A tyrosine lay at the heart of the site on this target, a HigA-family addiction module antidote protein from Cyanobacteriota. Around it were hydrophobic and charged side chains on helices, and a short loop. All structures and outcomes here were computed rather than measured, so even the most believable effect on binding remains a prediction.

Target sequence: MEDTLPRNPHVGEILQYEFLEELDISVNSLADCLRLPYLSMQQIIQCKAPMTADVDLRLCRYFGLSDGYFLRLHYAYELMEAKRNLGDILRQIVPITALH

Starting minibinder, 75 residues: MPLEKLLRVQARAVLREGNLDEEGERALKEVIKNAEELDDEQKERLLKVFKKYLESGGSEASKEEVEKAIDEILG

Here is the predicted structure of the unmutated complex.
Amino acid sequence: MEDTLPRNPHVGEILQYEFLEELDISVNSLADCLRLPYLSMQQIIQCKAPMTADVDLRLCRYFGLSDGYFLRLHYAYELMEAKRNLGDILRQIVPITALH
Amino acid sequence: MPLEKLLRVQARAVLREGNLDEEGERALKEVIKNAEELDDEQKERLLKVFKKYLESGGSEASKEEVEKAIDEILG
């Protein structure tokens, strides 16, 4: 059990766990319904390729969600990972509003 | 597929963000309307709690009301 940091789930993990598994949809079936190549969909699910606007729009149409839903999940993941990695670097950047 | 399962998945997604654009609202209403295992009273309750949640900008109190309605109606 690993409870040291809050989970930062990749969009592929969210899609697999919260959508496909809950609805008993295979990756192959999803790719077919979205009119995408199986391999393209598989790489996103396996967190090996980024979420794109093209795929987001297809997913949102298919699941009945607002445009950009999966893109926003992808960016939330990226933002949190970057914050964790940058650490003190961000503190060294002086906001323009703090300059004269 | 069973529309009640899709509704549960949609609810989770909506509750994560606290907003839904016009197309998303239309899709959610269509799923609720066409869920054959729900009676008219259950459908009206779901529509009401989702509307309140979205109007509040995703307040925690209204989120809990949606979650409760989903659990009681869908199990």
């Amino acid at each position: 059990m690993e409870d040291t940091l809050p989970r930062n789930p990749h969009v592929g993990e969210i899609l697999q766990y919260e959508f496909l598994e809950e609805l008993d949809i295979s990756v192959n079936s999803l790719a077919d319904c979205l009119r995408l190549p199986y391999l393209s969909m598989q790489q996103i699910i396996q967190c090996k390729a980024p979420m794109t606007a093209d795929v987001d729009l297809r997913l949102c149409r298919y699941f009945g969600l607002s445009d950009g839903y999966f893109l926003r999940l992808h960016y939330a993941y990226e933002l949190m990972e970057a914050k964790r990695n940058l650490g003190d670097i961000l503190r060294q950047i002086v906001p323009i509003t703090a300059l004269h | 597929m069973p529309l009640e399962k899709l509704l549960r998945v949609q609810a989770r997604a909506v509750l994560r963000e606290g907003n839904l654009d016009e197309e998303g609202e239309r899709a959610l209403k269509e799923v609720i309307k066409n869920a054959e295992e729900l009676d008219d009273e259950q459908k009206e309750r779901l529509l009401k709690v989702f509307k309140k949640y979205l109007e509040s900008g995703g307040s925690e109190a209204s989120k809990e009301e949606v979650e409760k309605a989903i659990d009681e109606i869908l199990g």

The binder's first helix crossed that tyrosine, target Y69, while its second helix and the loop between them met target residues 64 to 67. Residues below are the binder's unless assigned to the target. Each step was made from, and compared with, the parent sequence, meaning the best design up to then.

Step 1, L6V/V9F/Q10F, changed L6, which touched target L23, V9, which touched target F19 and L23, and Q10, which hydrogen-bonded to the backbone of target F63. It ranked far lower. No reliable binding pose emerged, perhaps because the added rings crowded the interface.

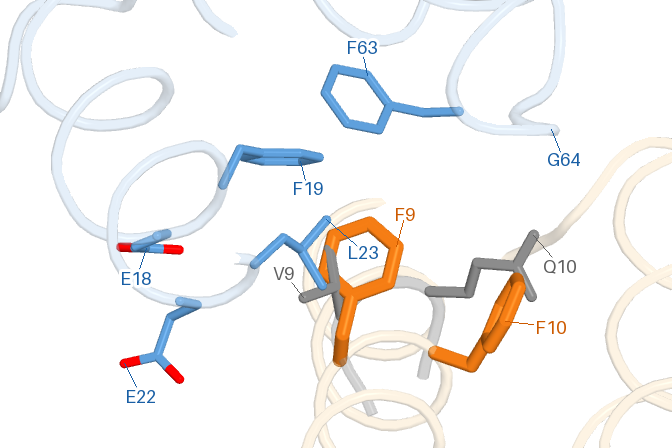
V9F/Q10F near target F19, L23 and F63, with old side chains gray, new ones orange and target residues blue. Each close-up shows one of several predicted models, with close polar atoms joined by dashes; the discussion ignores those that don't recur across predictions.

Step 2 was V9L/R12K/A13M. V9 had rested on target F19 and L23, R12 on target E18, and A13 on target L65 and Y69. The variant ranked far lower and could not be placed with confidence. Larger side chains at 9 and 13 may have held the helix off the surface.

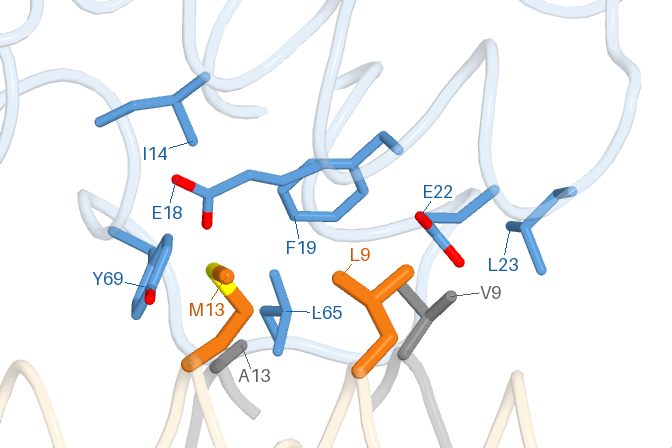
V9L/A13M beside target F19, L23, L65 and Y69.

In step 3, M1Y/R12P/E17D replaced M1, next to target L23, R12, next to target E18, and E17, which touched target Y69 and formed a salt bridge with target R72. The result ranked lower. Y1 added a hydrogen bond to the backbone of target L23, and D17 preserved the glutamate's contacts. P12 made no lasting contact, and Q10 and R16 lost their hydrogen bonds to target F63 and Y69, suggesting that proline distorted the helix.

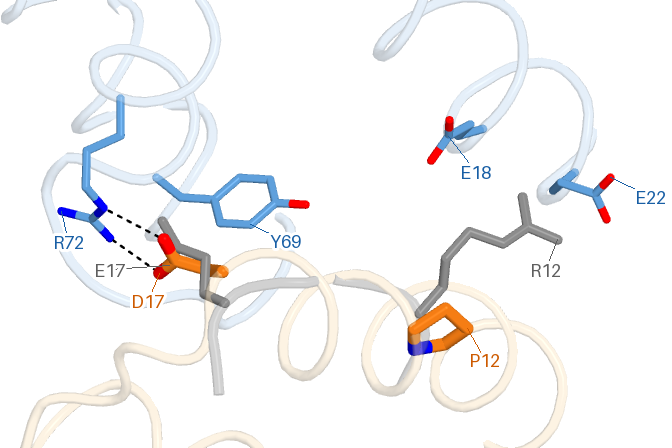
R12P/E17D with target E18, Y69 and R72.

Step 4, M1Q/K5Q/V9L, centred on target L23, which M1 and V9 touched and K5 only grazed. It ranked far lower, with no dependable pose. V9L had also appeared in step 2, making it a suspect, though it was never tested alone.

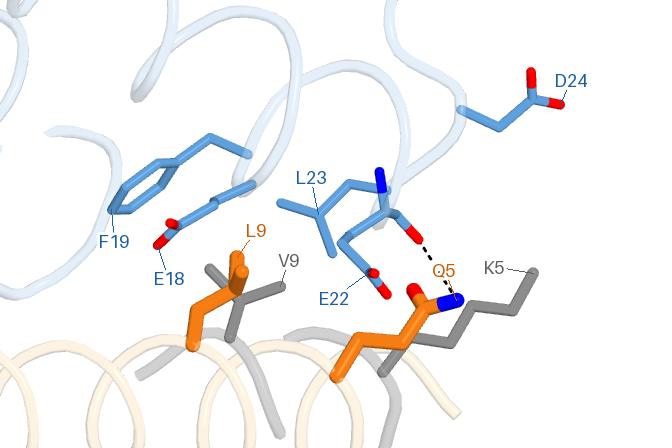
K5Q/V9L near target F19, E22 and L23.

R12K/A13G/A27Q, step 5, altered the contacts of R12 with target E18, A13 with target L65 and Y69, and A27 with target G64. This design ranked far lower. Its placement was uncertain, so the cause was too: glycine may have loosened the helix, or glutamine may have been too long to sit against the target loop.

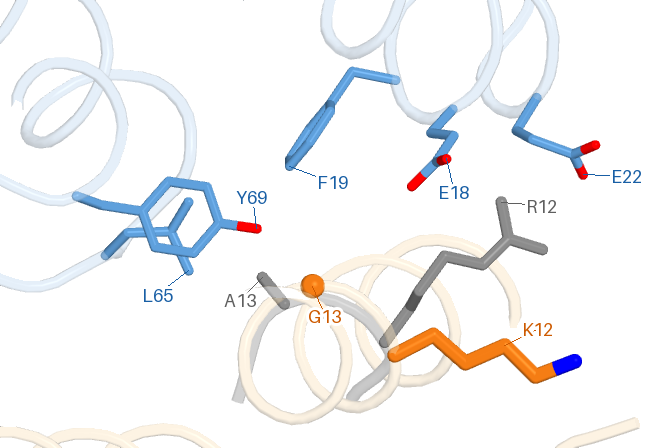
R12K/A13G beside target E18, L65 and Y69.

Step 6 made the single change A27S, where the second helix lay against target G64. It ranked higher and became the parent sequence. Serine touched the same glycine. A small polar group might suit the exposed backbone there, but no new contact explained the gain.

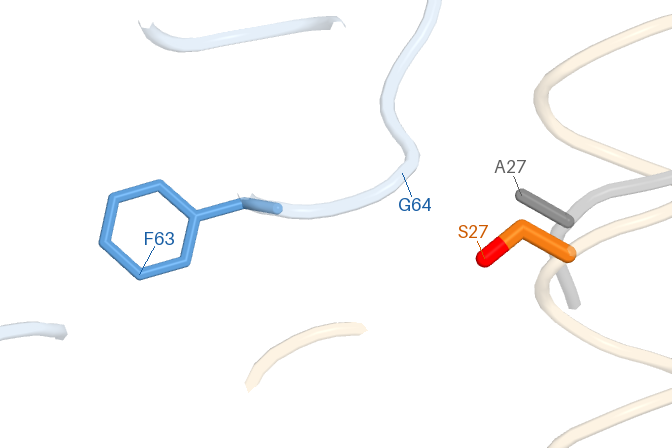
A27S next to target F63 and G64.

In step 7, R16F removed an arginine that paired with target E18, hydrogen-bonded to target Y69 and leaned on target L73. It ranked about level with the parent sequence and was not kept. The ring maintained the contact with target L73 while R12 took over the salt bridge, which may have offset losses that included the Q10 bond to target F63.

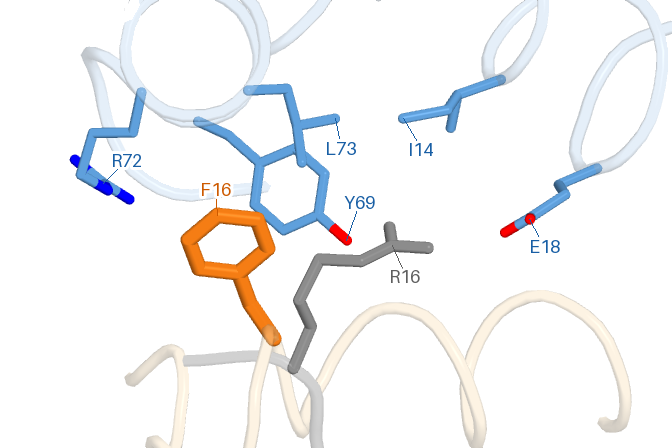
R16F among target I14, E18, Y69 and L73.

Step 8 was R12Y/D21P. R12 had touched target E18, and D21, in the binder's loop, had hydrogen-bonded to target S66 through its own backbone and also to the backbone of target D67. The pair ranked far lower. Y12 found no stable partner, P21 merely rested on target S66, and S27 left target G64. Proline lacks both a backbone NH and a polar side chain, a plausible cause, although R12Y may have contributed.

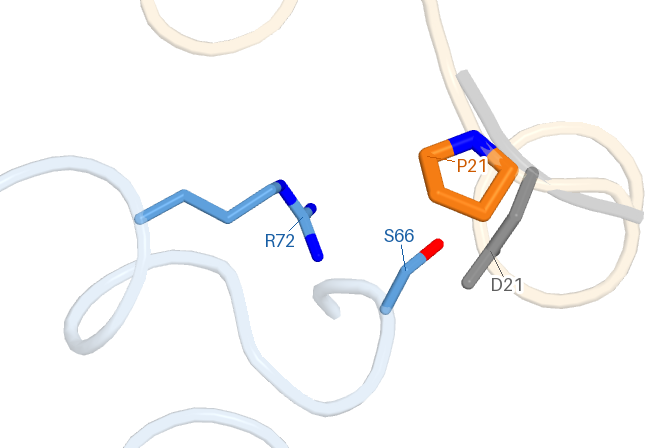
D21P near target S66 and R72, with the old binder laid onto the new pose.

Step 9, D21S, changed only that aspartate, whose hydrogen bonds held it close to the like charge of target D67. The serine version ranked lower. It bonded to target S66 but no longer to the backbone of target D67, so that bond apparently outweighed any repulsion.

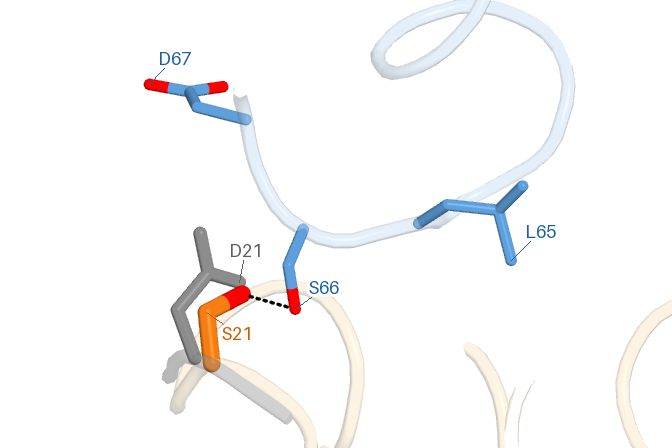
D21S beside target L65, S66 and D67.

With R16I, step 10 returned to the arginine that met target E18, Y69 and L73. This time the design ranked far lower. Isoleucine touched target I14 and E18 but, unlike phenylalanine, missed target L73, and R12 supplied no substitute salt bridge. The short, branched side chain probably fitted poorly, and even D21 lost its backbone bond to target S66.

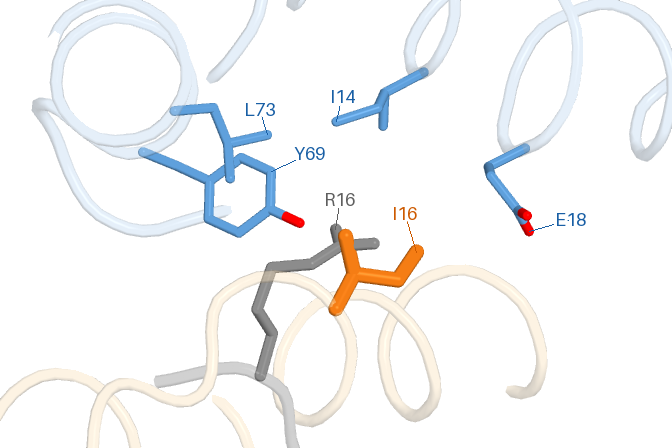
R16I among target I14, E18, Y69 and L73.

Step 11, E17A, trimmed the glutamate that lay on target Y69 and paired with target R72. It ranked lower. Alanine still touched the tyrosine, but the salt bridge was gone, as was the D21 bond to target D67. The negative charge therefore seemed useful.

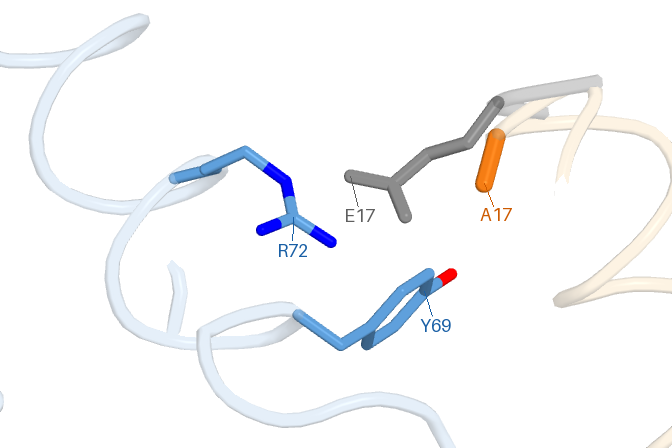
E17A with target Y69 and R72.

Q10I, step 12, replaced the glutamine bonded to the backbone of target F63. The variant ranked far lower. Isoleucine settled against target F63 and L65 but could offer no side-chain hydrogen bond. Step 7 had lost that bond without penalty, so the cost may also have reflected a wider shift, in which D21 lost its bond to target D67 and S27 parted from target G64.

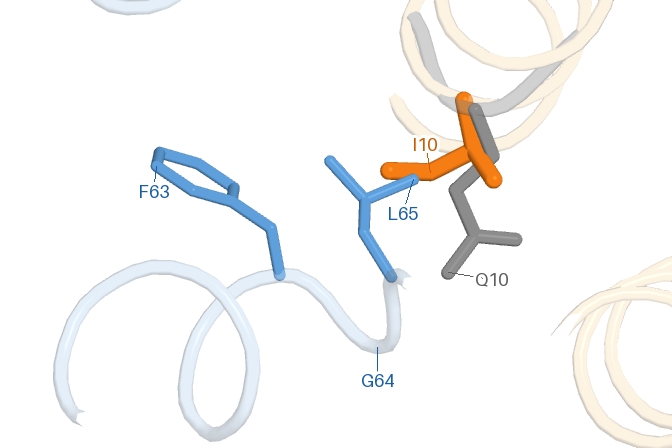
Q10I beside target F63, G64 and L65.

Step 13 introduced A13F/L20Y/G24Y. A13 had sat on target L65 and Y69, while L20 only brushed target S66, and G24 target G64 and L65. The design ranked far lower, and no convincing complex was predicted. There was probably too little room for these rings.

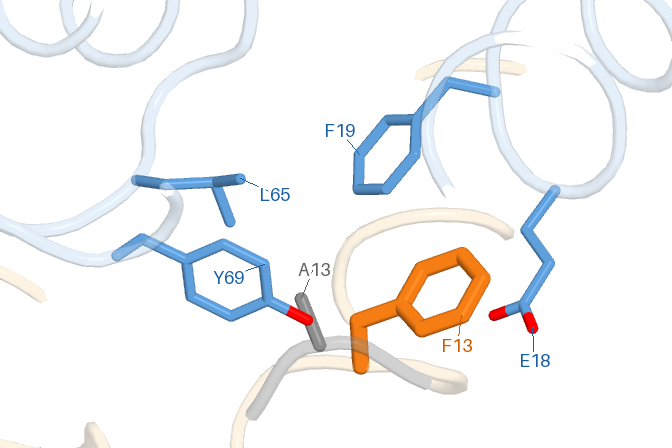
A13F near target F19, L65 and Y69.

In step 14, E17D/E25Y shortened the acid facing target Y69 and R72 and replaced E25, which had no regular target contact. It ranked higher, and both changes entered the parent sequence. D17 retained the packing and salt bridge, Q10 gained a bond to the backbone of target G64 and contact with target L65, and N19 reached target R72, though some packing along the first helix was lost. Y25 stayed off the target. The shorter acid may have reseated the binder, but neither change was tested alone.

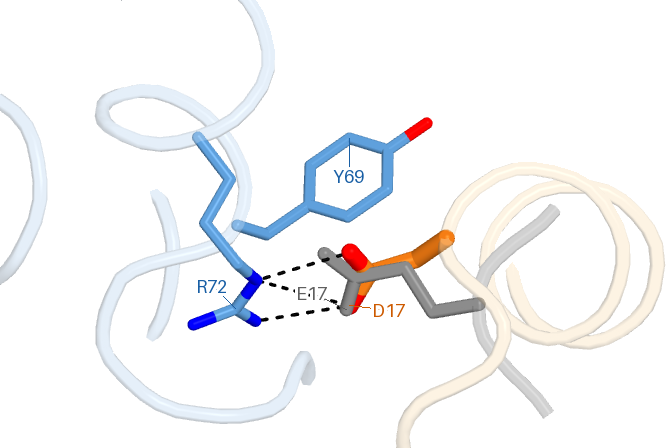
E17D with target Y69 and R72.

Step 15, K33E, reversed a charge on the second helix that had no lasting contact with the target. The rank was essentially unchanged, and the parent sequence stood. The glutamate was equally uninvolved, which likely explained the indifference.

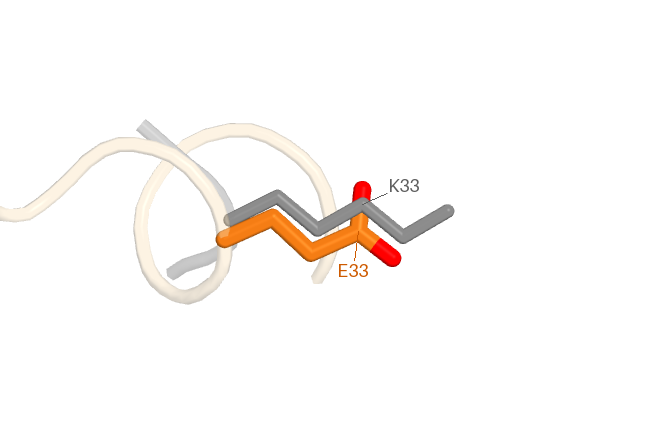
K33E, with no target residue close enough to be drawn.

Step 16 combined D17P/E23D/S27T. D17 had engaged target Y69 and R72, E23 had lain near the like-charged target D67, and S27 had touched target G64. Together they ranked lower. D23 gained hydrogen bonds to target S66, and T27 bonded to the backbone of target G64, but P17 lost its hold on the target. The missing salt bridge and a proline in the helix probably outweighed those additions.

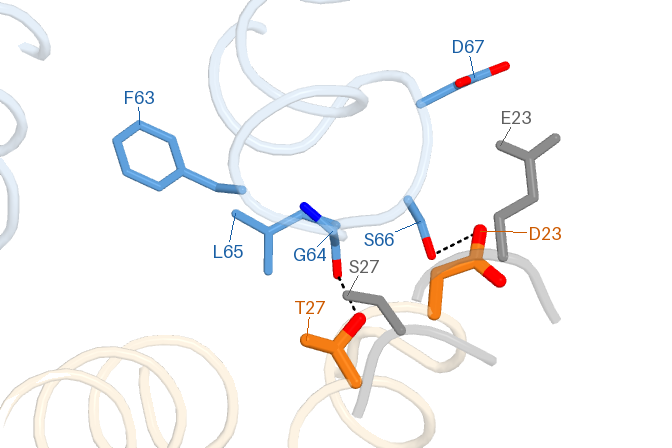
E23D/S27T along target G64, L65, S66 and D67.

Step 17, P2S/N19R/E23K, changed P2, which had no consistent contact, N19, which touched target R72, and E23, near target D67. It ranked higher and was carried forward. K23 formed a salt bridge with target D67, R19 lay against target R72 despite their shared charge, and S2 remained free. A13 regained target L65, while Q10 lost its bond to target G64. Turning repulsion into attraction at 23 seemed the likeliest reason, though no variant isolated it.

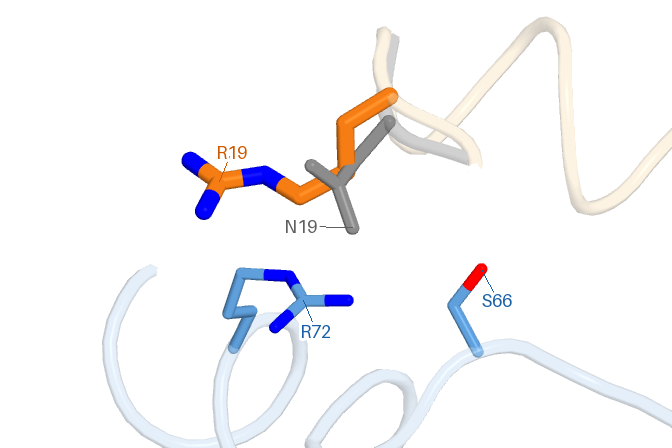
N19R near target S66 and R72.

That design, carrying P2S/E17D/N19R/E23K/E25Y/A27S, was the best overall. It ranked far higher than the start, and its interface was predicted with confidence.

Final sequence: MSLEKLLRVQARAVLRDGRLDEKGYRSLKEVIKNAEELDDEQKERLLKVFKKYLESGGSEASKEEVEKAIDEILG

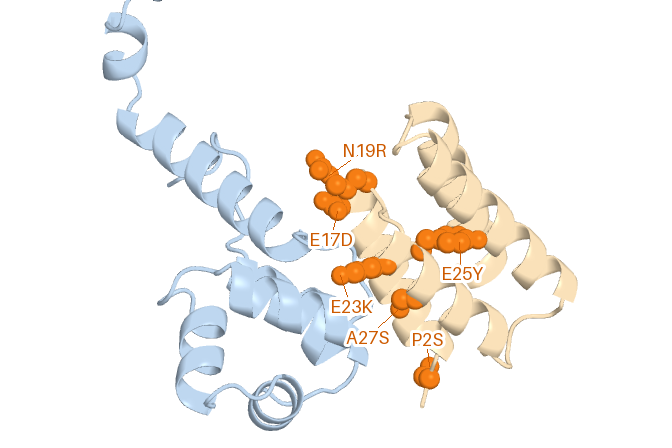
The whole final complex, target pale blue and binder pale orange, with side chains that differ from the start as orange spheres.

The predictions favored compact hydrophobic residues on the first helix: V9 against target F19 and L23, supported by L6, and A13 against target L65 and Y69. Every variant that changed 9 or 13 lost its pose, though always alongside other changes. Position 16 suited a side chain that reached target L73, either arginine or phenylalanine, and position 17 an acid to pair with target R72.

Along the target loop, the predictions favored polar partners: Q10 for the backbone of target F63, D21 for target S66 and D67, serine at 27 beside target G64, and probably a positive charge at 23 for target D67. They disfavored isoleucine at 10 or 16 and removal of the acid at 17 or 21. On the weaker evidence of combined changes, they also argued against proline at 12, 17 or 21, glycine at 13, and extra bulk at 9 or 13.